The target was a bacterial DUF488 family protein.

Target sequence: MANIIYKRVYDLDESDRQRVLVDRLWPRGKSKEELNIIEWAKDITPSTELRQNYHKGKLVYLDFAAAYQRELENNDEAAAFIAKLNELLNNGDVTLTYTSKDVEHSHMPTLRNFIAKKIPR

Starting nanobody binder (VHH), numbered sequentially along the chain: QVQLQESGGGLVQPGGSLRLSCAASGTDFGLFDYGWYRQAPGKERELVASIDSEGDTDYAESVEGRFTISRDNVKNTLYLQMNSLKPEDTAMYYCRDDYTRSWGQGTQVTVSS

Computed backbone of the complex, before any changes:
Amino acid sequence: MANIIYKRVYDLDESDRQRVLVDRLWPRGKSKEELNIIEWAKDITPSTELRQNYHKGKLVYLDFAAAYQRELENNDEAAAFIAKLNELLNNGDVTLTYTSKDVEHSHMPTLRNFIAKKIPR
Amino acid sequence: QVQLQESGGGLVQPGGSLRLSCAASGTDFGLFDYGWYRQAPGKERELVASIDSEGDTDYAESVEGRFTISRDNVKNTLYLQMNSLKPEDTAMYYCRDDYTRSWGQGTQVTVSS
Repeated sequence: MANIIYKRVYDLDESDRQRVLVDRLWPRGKSKEELNIIEWAKDITPSTELRQNYHKGKLVYLDFAAAYQRELENNDEAAAFIAKLNELLNNGDVTLTYTSKDVEHSHMPTLRNFIAKKIPR
Repeated sequence: QVQLQESGGGLVQPGGSLRLSCAASGTDFGLFDYGWYRQAPGKERELVASIDSEGDTDYAESVEGRFTISRDNVKNTLYLQMNSLKPEDTAMYYCRDDYTRSWGQGTQVTVSS
């Protein structure tokens, strides 16, 4: 059974063959060739407004996470992303890669939970 | 493909100022990091200043306090304001897109008395 792997862009190695970037902005210090992603899923990340409000300290984490959950639930691109992820899993493991150091206070816990509900393992 | 076009170079006296521009096309400029590099004859190309997609900047020690990098994500243009120019700033100046590692053609800056 193929696995969904979650790694920071800076921890990727050669075993990460199917790489999907799940950030809206391109990672600092990485070229296109170095990161070698097969999909840039920026449209299922927090909206620009939501990300900026959280970055600027206008939202506490729990409100950010709840708002992002609502965005995912109402976003047609999220359904398309789930379908694409299922297709990729037919070809082997998929690495969802991100930049945040503090993963517990990023969009990643919400996204991971959303994926777990849509792709039960 | 990314296309980068530098302009604004020229001949200037020591202590003078120049503003370089780099027009970017074929890219979603606001999503990526950019930098200004320079190369004097017979030397390696060196980083002068960088700016990330969120506007955070970094500078070579030799230019800090004299040069200011900025970006305009509406006009898809990268800038380098160069103040208090010195003869050692004489070089060909290039902008670079960090995503593709693409370079512009360069613009010459010459500082001479």

Binding was never measured, and every structure and outcome described here came from computational prediction.

Round 1 combined the binder mutations Y99W and R101K, both in CDR3, and was predicted to impair binding severely. In the starting design, which served as the first baseline, Y99 lay against target W26 and K32 and was hydrogen-bonded to K32 backbone to backbone. Binder R101 contacted target S31 and formed a salt bridge with target E34. The mutations preserved aromatic character and positive charge, yet the variant could not be placed reliably on the target, and their separate effects were unresolved.

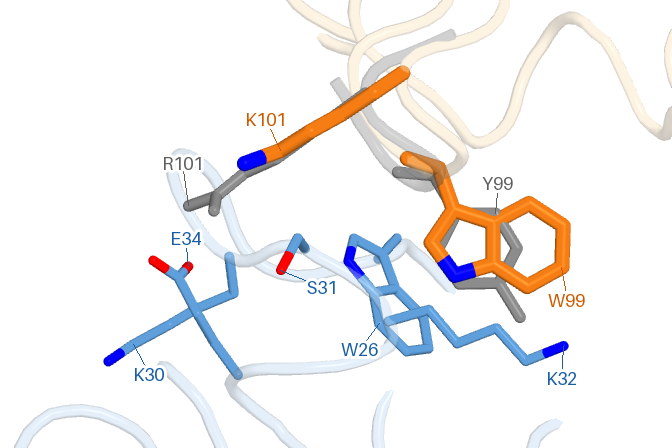
Binder mutations Y99W and R101K with target W26, K30, S31, K32 and E34, showing old side chains in gray, new ones in orange and target residues in blue. Here and below, any dashes link polar atoms that lie close in one sampled model; the text counts only contacts that most of the models share.

In round 2, D33S in CDR1 was paired with Y99R, and computed binding went down sharply. Binder D33 had rested against target R28, and serine removed its complementary charge. Arginine at position 99 replaced an aromatic ring with a positive group near target K32. Either change could have been unfavorable, but the modelled complex was too uncertain to show new contacts.

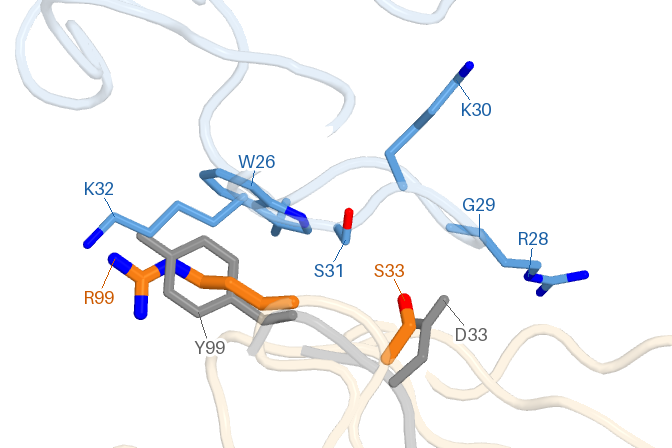
Binder mutations Y99R and D33S with target W26, R28, G29, K30, S31 and K32.

Round 3 tested D58E in CDR2, which left predicted binding essentially unchanged. Binder D58 only grazed target R28, whereas the longer glutamate reached it to form a salt bridge. The added ion pair brought no evident benefit, and the starting design remained the baseline.

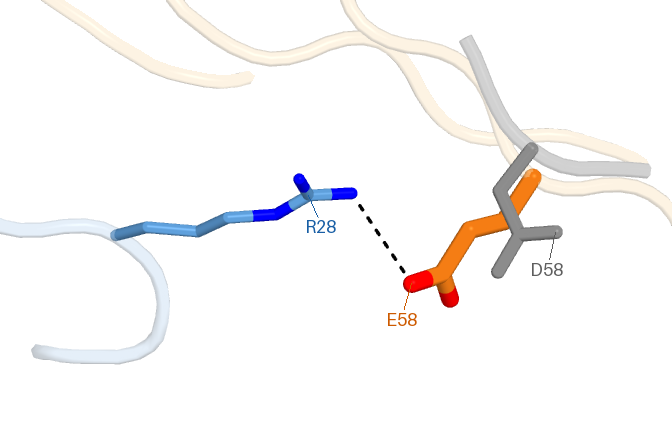
Binder mutation D58E with target R28.

The round 4 pair, L31F in CDR1 and Y99L, was predicted to diminish binding greatly. Binder L31 had made a backbone-to-backbone hydrogen bond with target W26 while nestling against target W40 and K42. Phenylalanine may have been too bulky there, or leucine may have been a poor substitute for the flat ring of Y99. No dependable binding mode emerged to distinguish these possibilities.

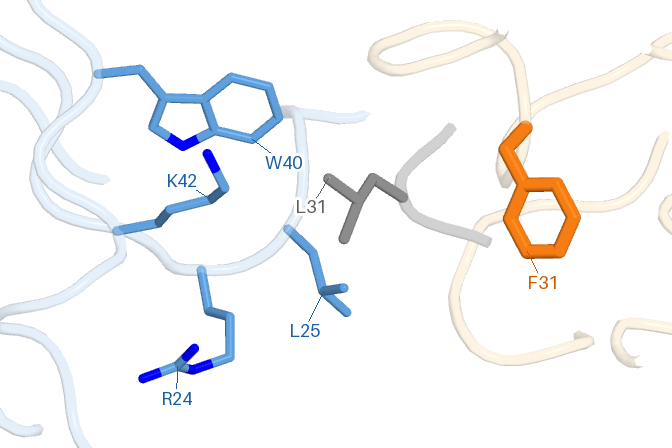
Binder mutation L31F with target R24, L25, W40 and K42, the variant overlaid on the earlier design's pose.

Round 5 introduced Y99W alone, and computed binding fell steeply. The tyrosine's contacts with target W26 and K32 again gave way to an uncertain placement of the binder. This mutation was therefore sufficient to reproduce the loss in round 1, leaving the effect of R101K unknown. The site appeared to need more than aromaticity, perhaps the size or hydroxyl group of tyrosine.

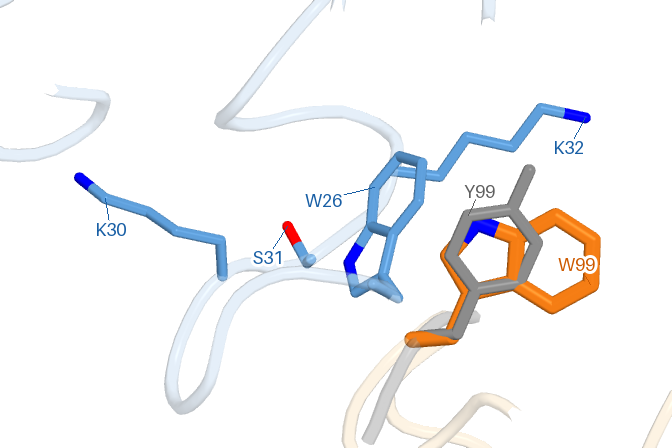
Binder mutation Y99W with target W26, K30, S31 and K32.

In round 6, D33N was predicted to boost binding substantially. Where the binder's aspartate had lain against target R28, asparagine hydrogen-bonded to the backbone of target W26 and P27. The two side chains are similar in size, but an amide can donate hydrogen bonds to backbone carbonyls and a carboxylate cannot. That ability plausibly suited this target loop better than a negative charge did. The D33N variant became the baseline.

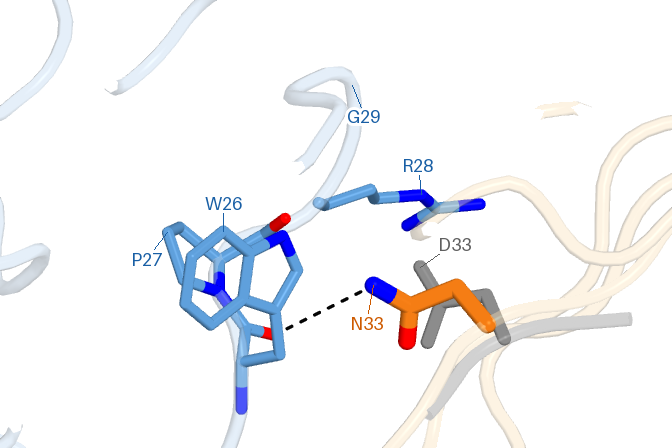
Binder mutation D33N with target W26, P27, R28 and G29.

Round 7 brought D98W and R101E into CDR3, with a large drop in computed binding. Binder D98 had been only marginally in contact with target K30 and S31, and the tryptophan settled against target G29. Glutamate at position 101 stayed against target S31 and hydrogen-bonded to it, but the salt bridge to E34 was lost and the new negative charge sat near target E33 and E34. Repulsion was a likely contributor, although the tryptophan's effect was not isolated.

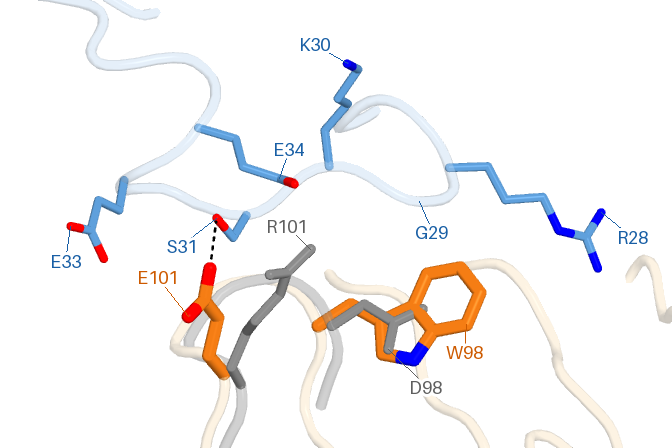
Binder mutations R101E and D98W with target R28, G29, K30, S31, E33 and E34.

Round 8 combined F32Y with the reversion N33D and was predicted to impair binding heavily. In the baseline, binder F32 lay against target W26 and W40, and N33 bonded to the target backbone. The variant had no trustworthy modelled orientation. Giving up the asparagine was expected to be costly, but the starting design had adopted a defined pose with D33, so the added hydroxyl beside the tryptophans may also have interfered.

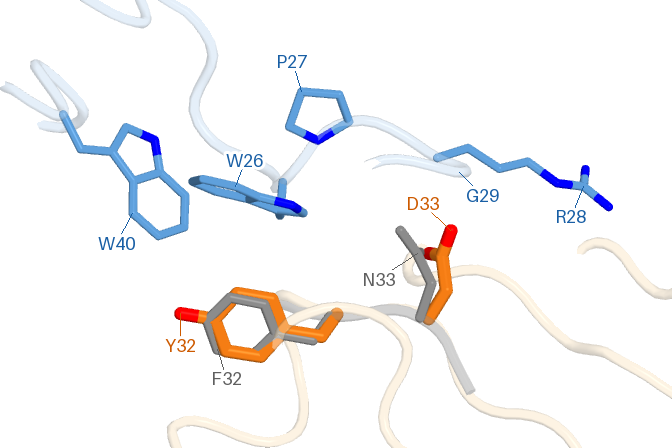
Binder mutations N33D and F32Y with target W26, P27, R28, G29 and W40.

For round 9, the CDR2 mutations E54L and T57D left computed binding about level. Binder E54 had contacted target L25, formed a salt bridge with R51 and hydrogen-bonded to H55, the latter two being helical residues of the target. Leucine retained only the L25 contact. Position 57 merely brushed target R28 as either threonine or aspartate. The polar contacts of E54 thus seemed dispensable, unless T57D offset their loss, and the baseline was kept.

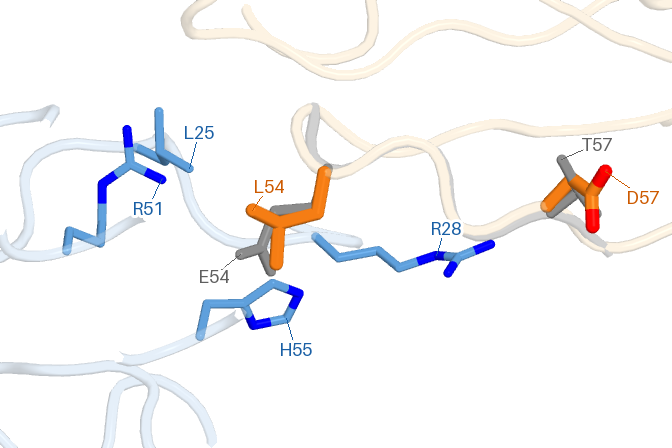
Binder mutations E54L and T57D with target L25, R28, R51 and H55.

In round 10, D98E and Y99W together were predicted to diminish binding markedly. Binder E98 reached the backbone of target G29 with a hydrogen bond, where D98 had only skirted target K30 and S31. This time W99 retained the tyrosine's contacts with target W26 and K32, including the backbone hydrogen bond. The contacts did not explain the decline, although round 5 made the tryptophan the likelier cause.

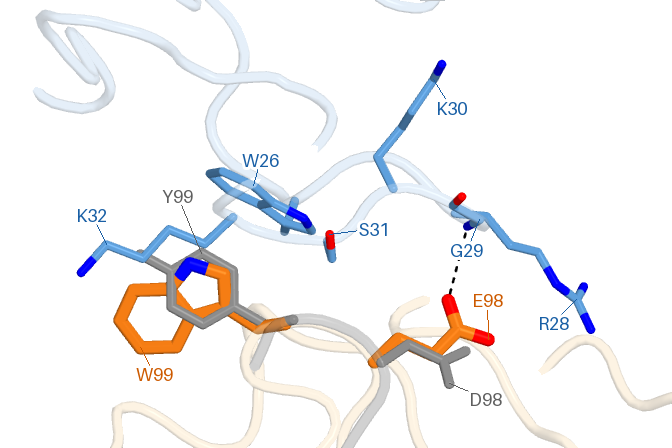
Binder mutations Y99W and D98E with target W26, R28, G29, K30, S31 and K32.

Round 11 paired E54Q with T57E and had no appreciable effect on predicted binding. Binder Q54 preserved the contacts with target L25 and H55, including the hydrogen bond to H55, but could not form the salt bridge with target R51. Binder E57 remained at the fringe of target R28. As in round 9, the charge at position 54 appeared unnecessary, at least with an acidic residue at 57. Neither mutation was retained.

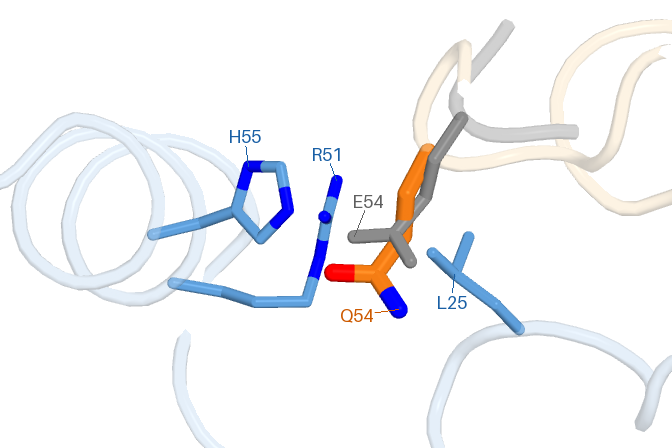
Binder mutation E54Q with target L25, R51 and H55.

With N33Y and D58G in round 12, computed binding went far down. Binder Y33 lay along target R28 and hydrogen-bonded to it, replacing the asparagine's bonds to the W26 and P27 backbone. Glycine abolished the salt bridge that binder D58 made with R28 in this baseline, and binder D52 also lost contact with that arginine. New hydrogen bonds from binder D98 and R101 to the backbone of target G29 did not compensate. Losing the asparagine was a plausible cause, but D58G could have contributed.

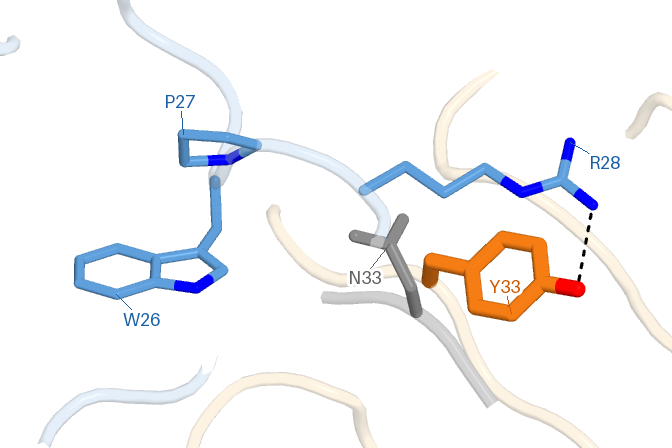
Binder mutation N33Y with target W26, P27 and R28.

Round 13 made the single CDR2 mutation D56N, and predicted binding held steady. Both aspartate and asparagine had only glancing contact with target R28, suggesting that the charge at this binder position mattered little. The baseline was unchanged.

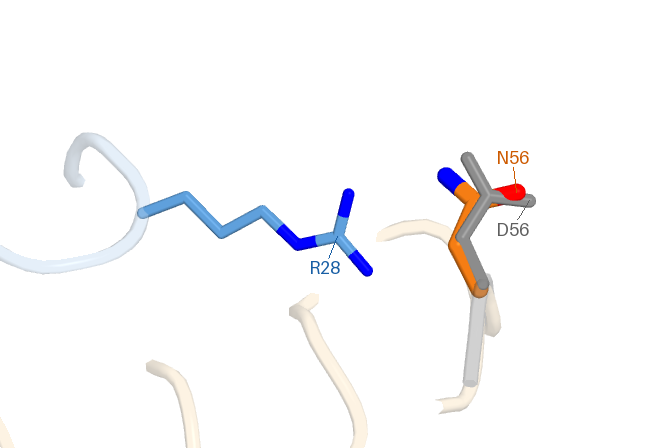
Binder mutation D56N with target R28.

Round 14 returned to D58E, now alongside N33, and computed binding again stayed about the same. Here binder D58 already formed a salt bridge with target R28, whereas glutamate lay against the arginine without one. Neither gaining this ion pair in round 3 nor losing it here had a noticeable effect, and the mutation was set aside.

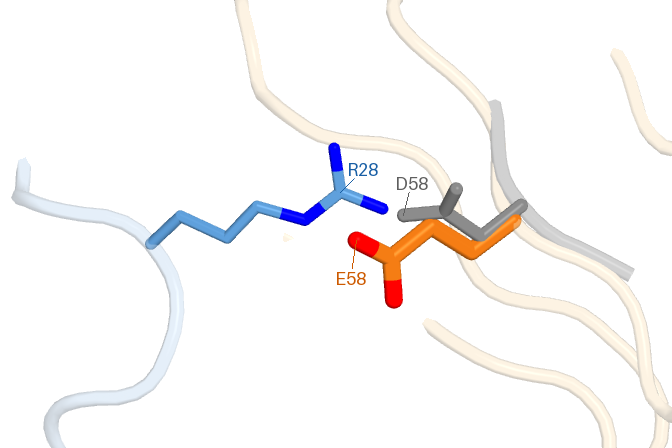
Binder mutation D58E with target R28.

In round 15, D56G was predicted to impair binding. The faint contact between binder D56 and target R28 disappeared, which seemed too small a change to explain the result. Since asparagine had been tolerated, position 56 may have needed a side chain to help shape CDR2, with glycine leaving that part of the loop too flexible.

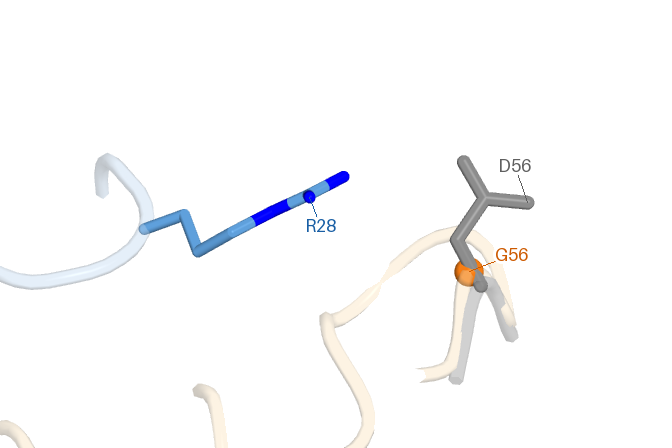
Binder mutation D56G with target R28.

Round 16 combined S53G and D58E in CDR2, and computed binding went up. Binder S53 had rested against target L25, and glycine largely gave up that contact. Binder E58 again lay against target R28 in place of the aspartate's salt bridge. Elsewhere, binder N33 gained contact with R28, and binder S50 formed a hydrogen bond with it involving the backbone. Because D58E alone had been neutral on this baseline, the gain pointed to S53G, by itself or in combination, perhaps by letting the loop settle around the arginine. Both mutations entered the baseline.

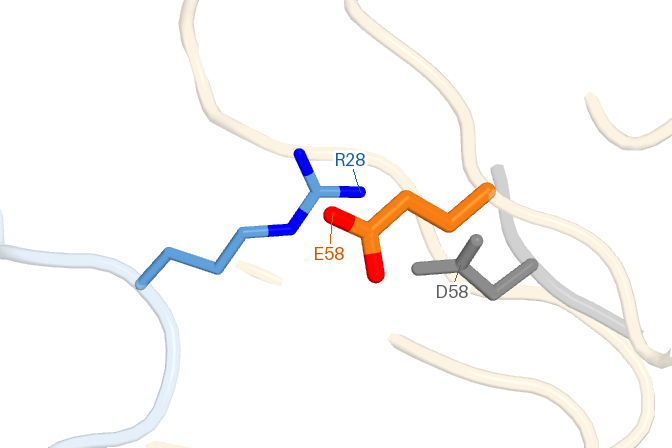
Binder mutation D58E with target R28.

In round 17, T57P and D98E were predicted to improve binding. Like threonine, binder P57 scarcely reached target R28. In this baseline, binder D98 had hydrogen-bonded to the backbone of target G29, whereas E98 made only slight contact with target K30 and S31. Binder N33 also lost its contact with R28. These changes did not account for the gain. Proline may have stiffened CDR2 in a useful conformation, but neither mutation was tested alone. Both were retained.

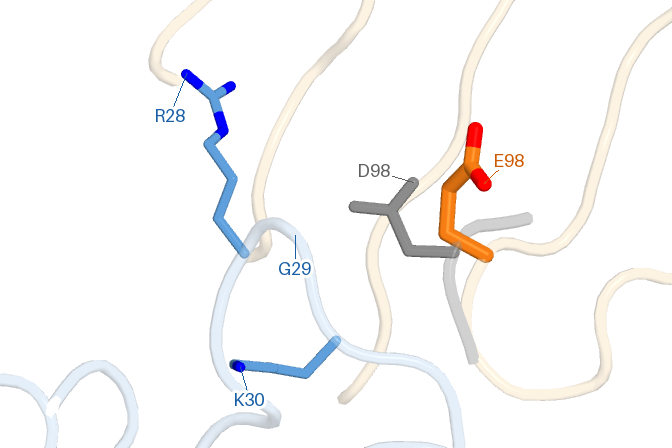
Binder mutation D98E with target R28, G29 and K30.

The best design overall carried D33N, S53G, T57P, D58E and D98E. It had a confidently modelled interface and was predicted to bind far better than the starting nanobody.

Final binder sequence: QVQLQESGGGLVQPGGSLRLSCAASGTDFGLFNYGWYRQAPGKERELVASIDGEGDPEYAESVEGRFTISRDNVKNTLYLQMNSLKPEDTAMYYCRDEYTRSWGQGTQVTVSS

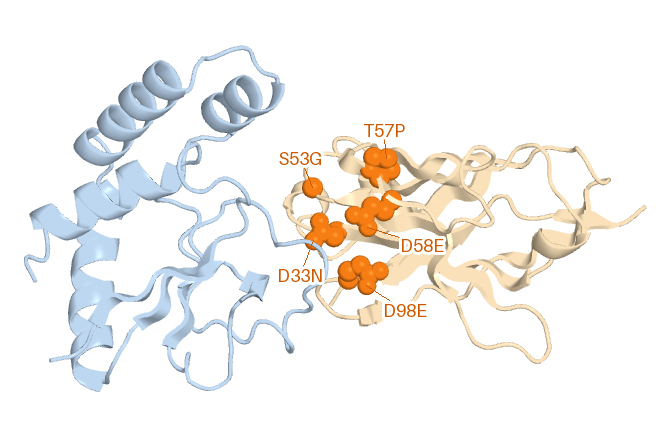
The whole final complex, with the target in pale blue, the binder in pale orange and side chains that differ from the start as orange spheres.

Overall, the predictions favored a binder that engaged both the backbone and the side chains of the target loop around W26 and R28. The clearest preference was for a small, neutral amide at binder position 33, where asparagine bonded to the backbone of target W26 and P27. Beside it, hydrophobic L31 and F32 covered target W40, with L31 also bonding to the W26 backbone and F32 resting against W26. In CDR3, the predictions favored tyrosine at position 99, against target W26 and K32, and arginine at 101, paired in the final model with target E33 and E34.

In CDR2, acidic D52, D56 and E58 surrounded target R28, and E58 formed a salt bridge with it in the final model. Individual charges at 54, 56 and 58 nevertheless seemed to matter little, whereas the gains with glycine at 53 and proline at 57, each made with a partner mutation, suggested a role for loop shape. The predictions argued most directly against tryptophan at binder position 99, aspartate at 33 and glycine at 56. On the weaker evidence of paired mutations, they also disfavored an acidic residue at 101, arginine or leucine at 99, and larger side chains at 31 to 33.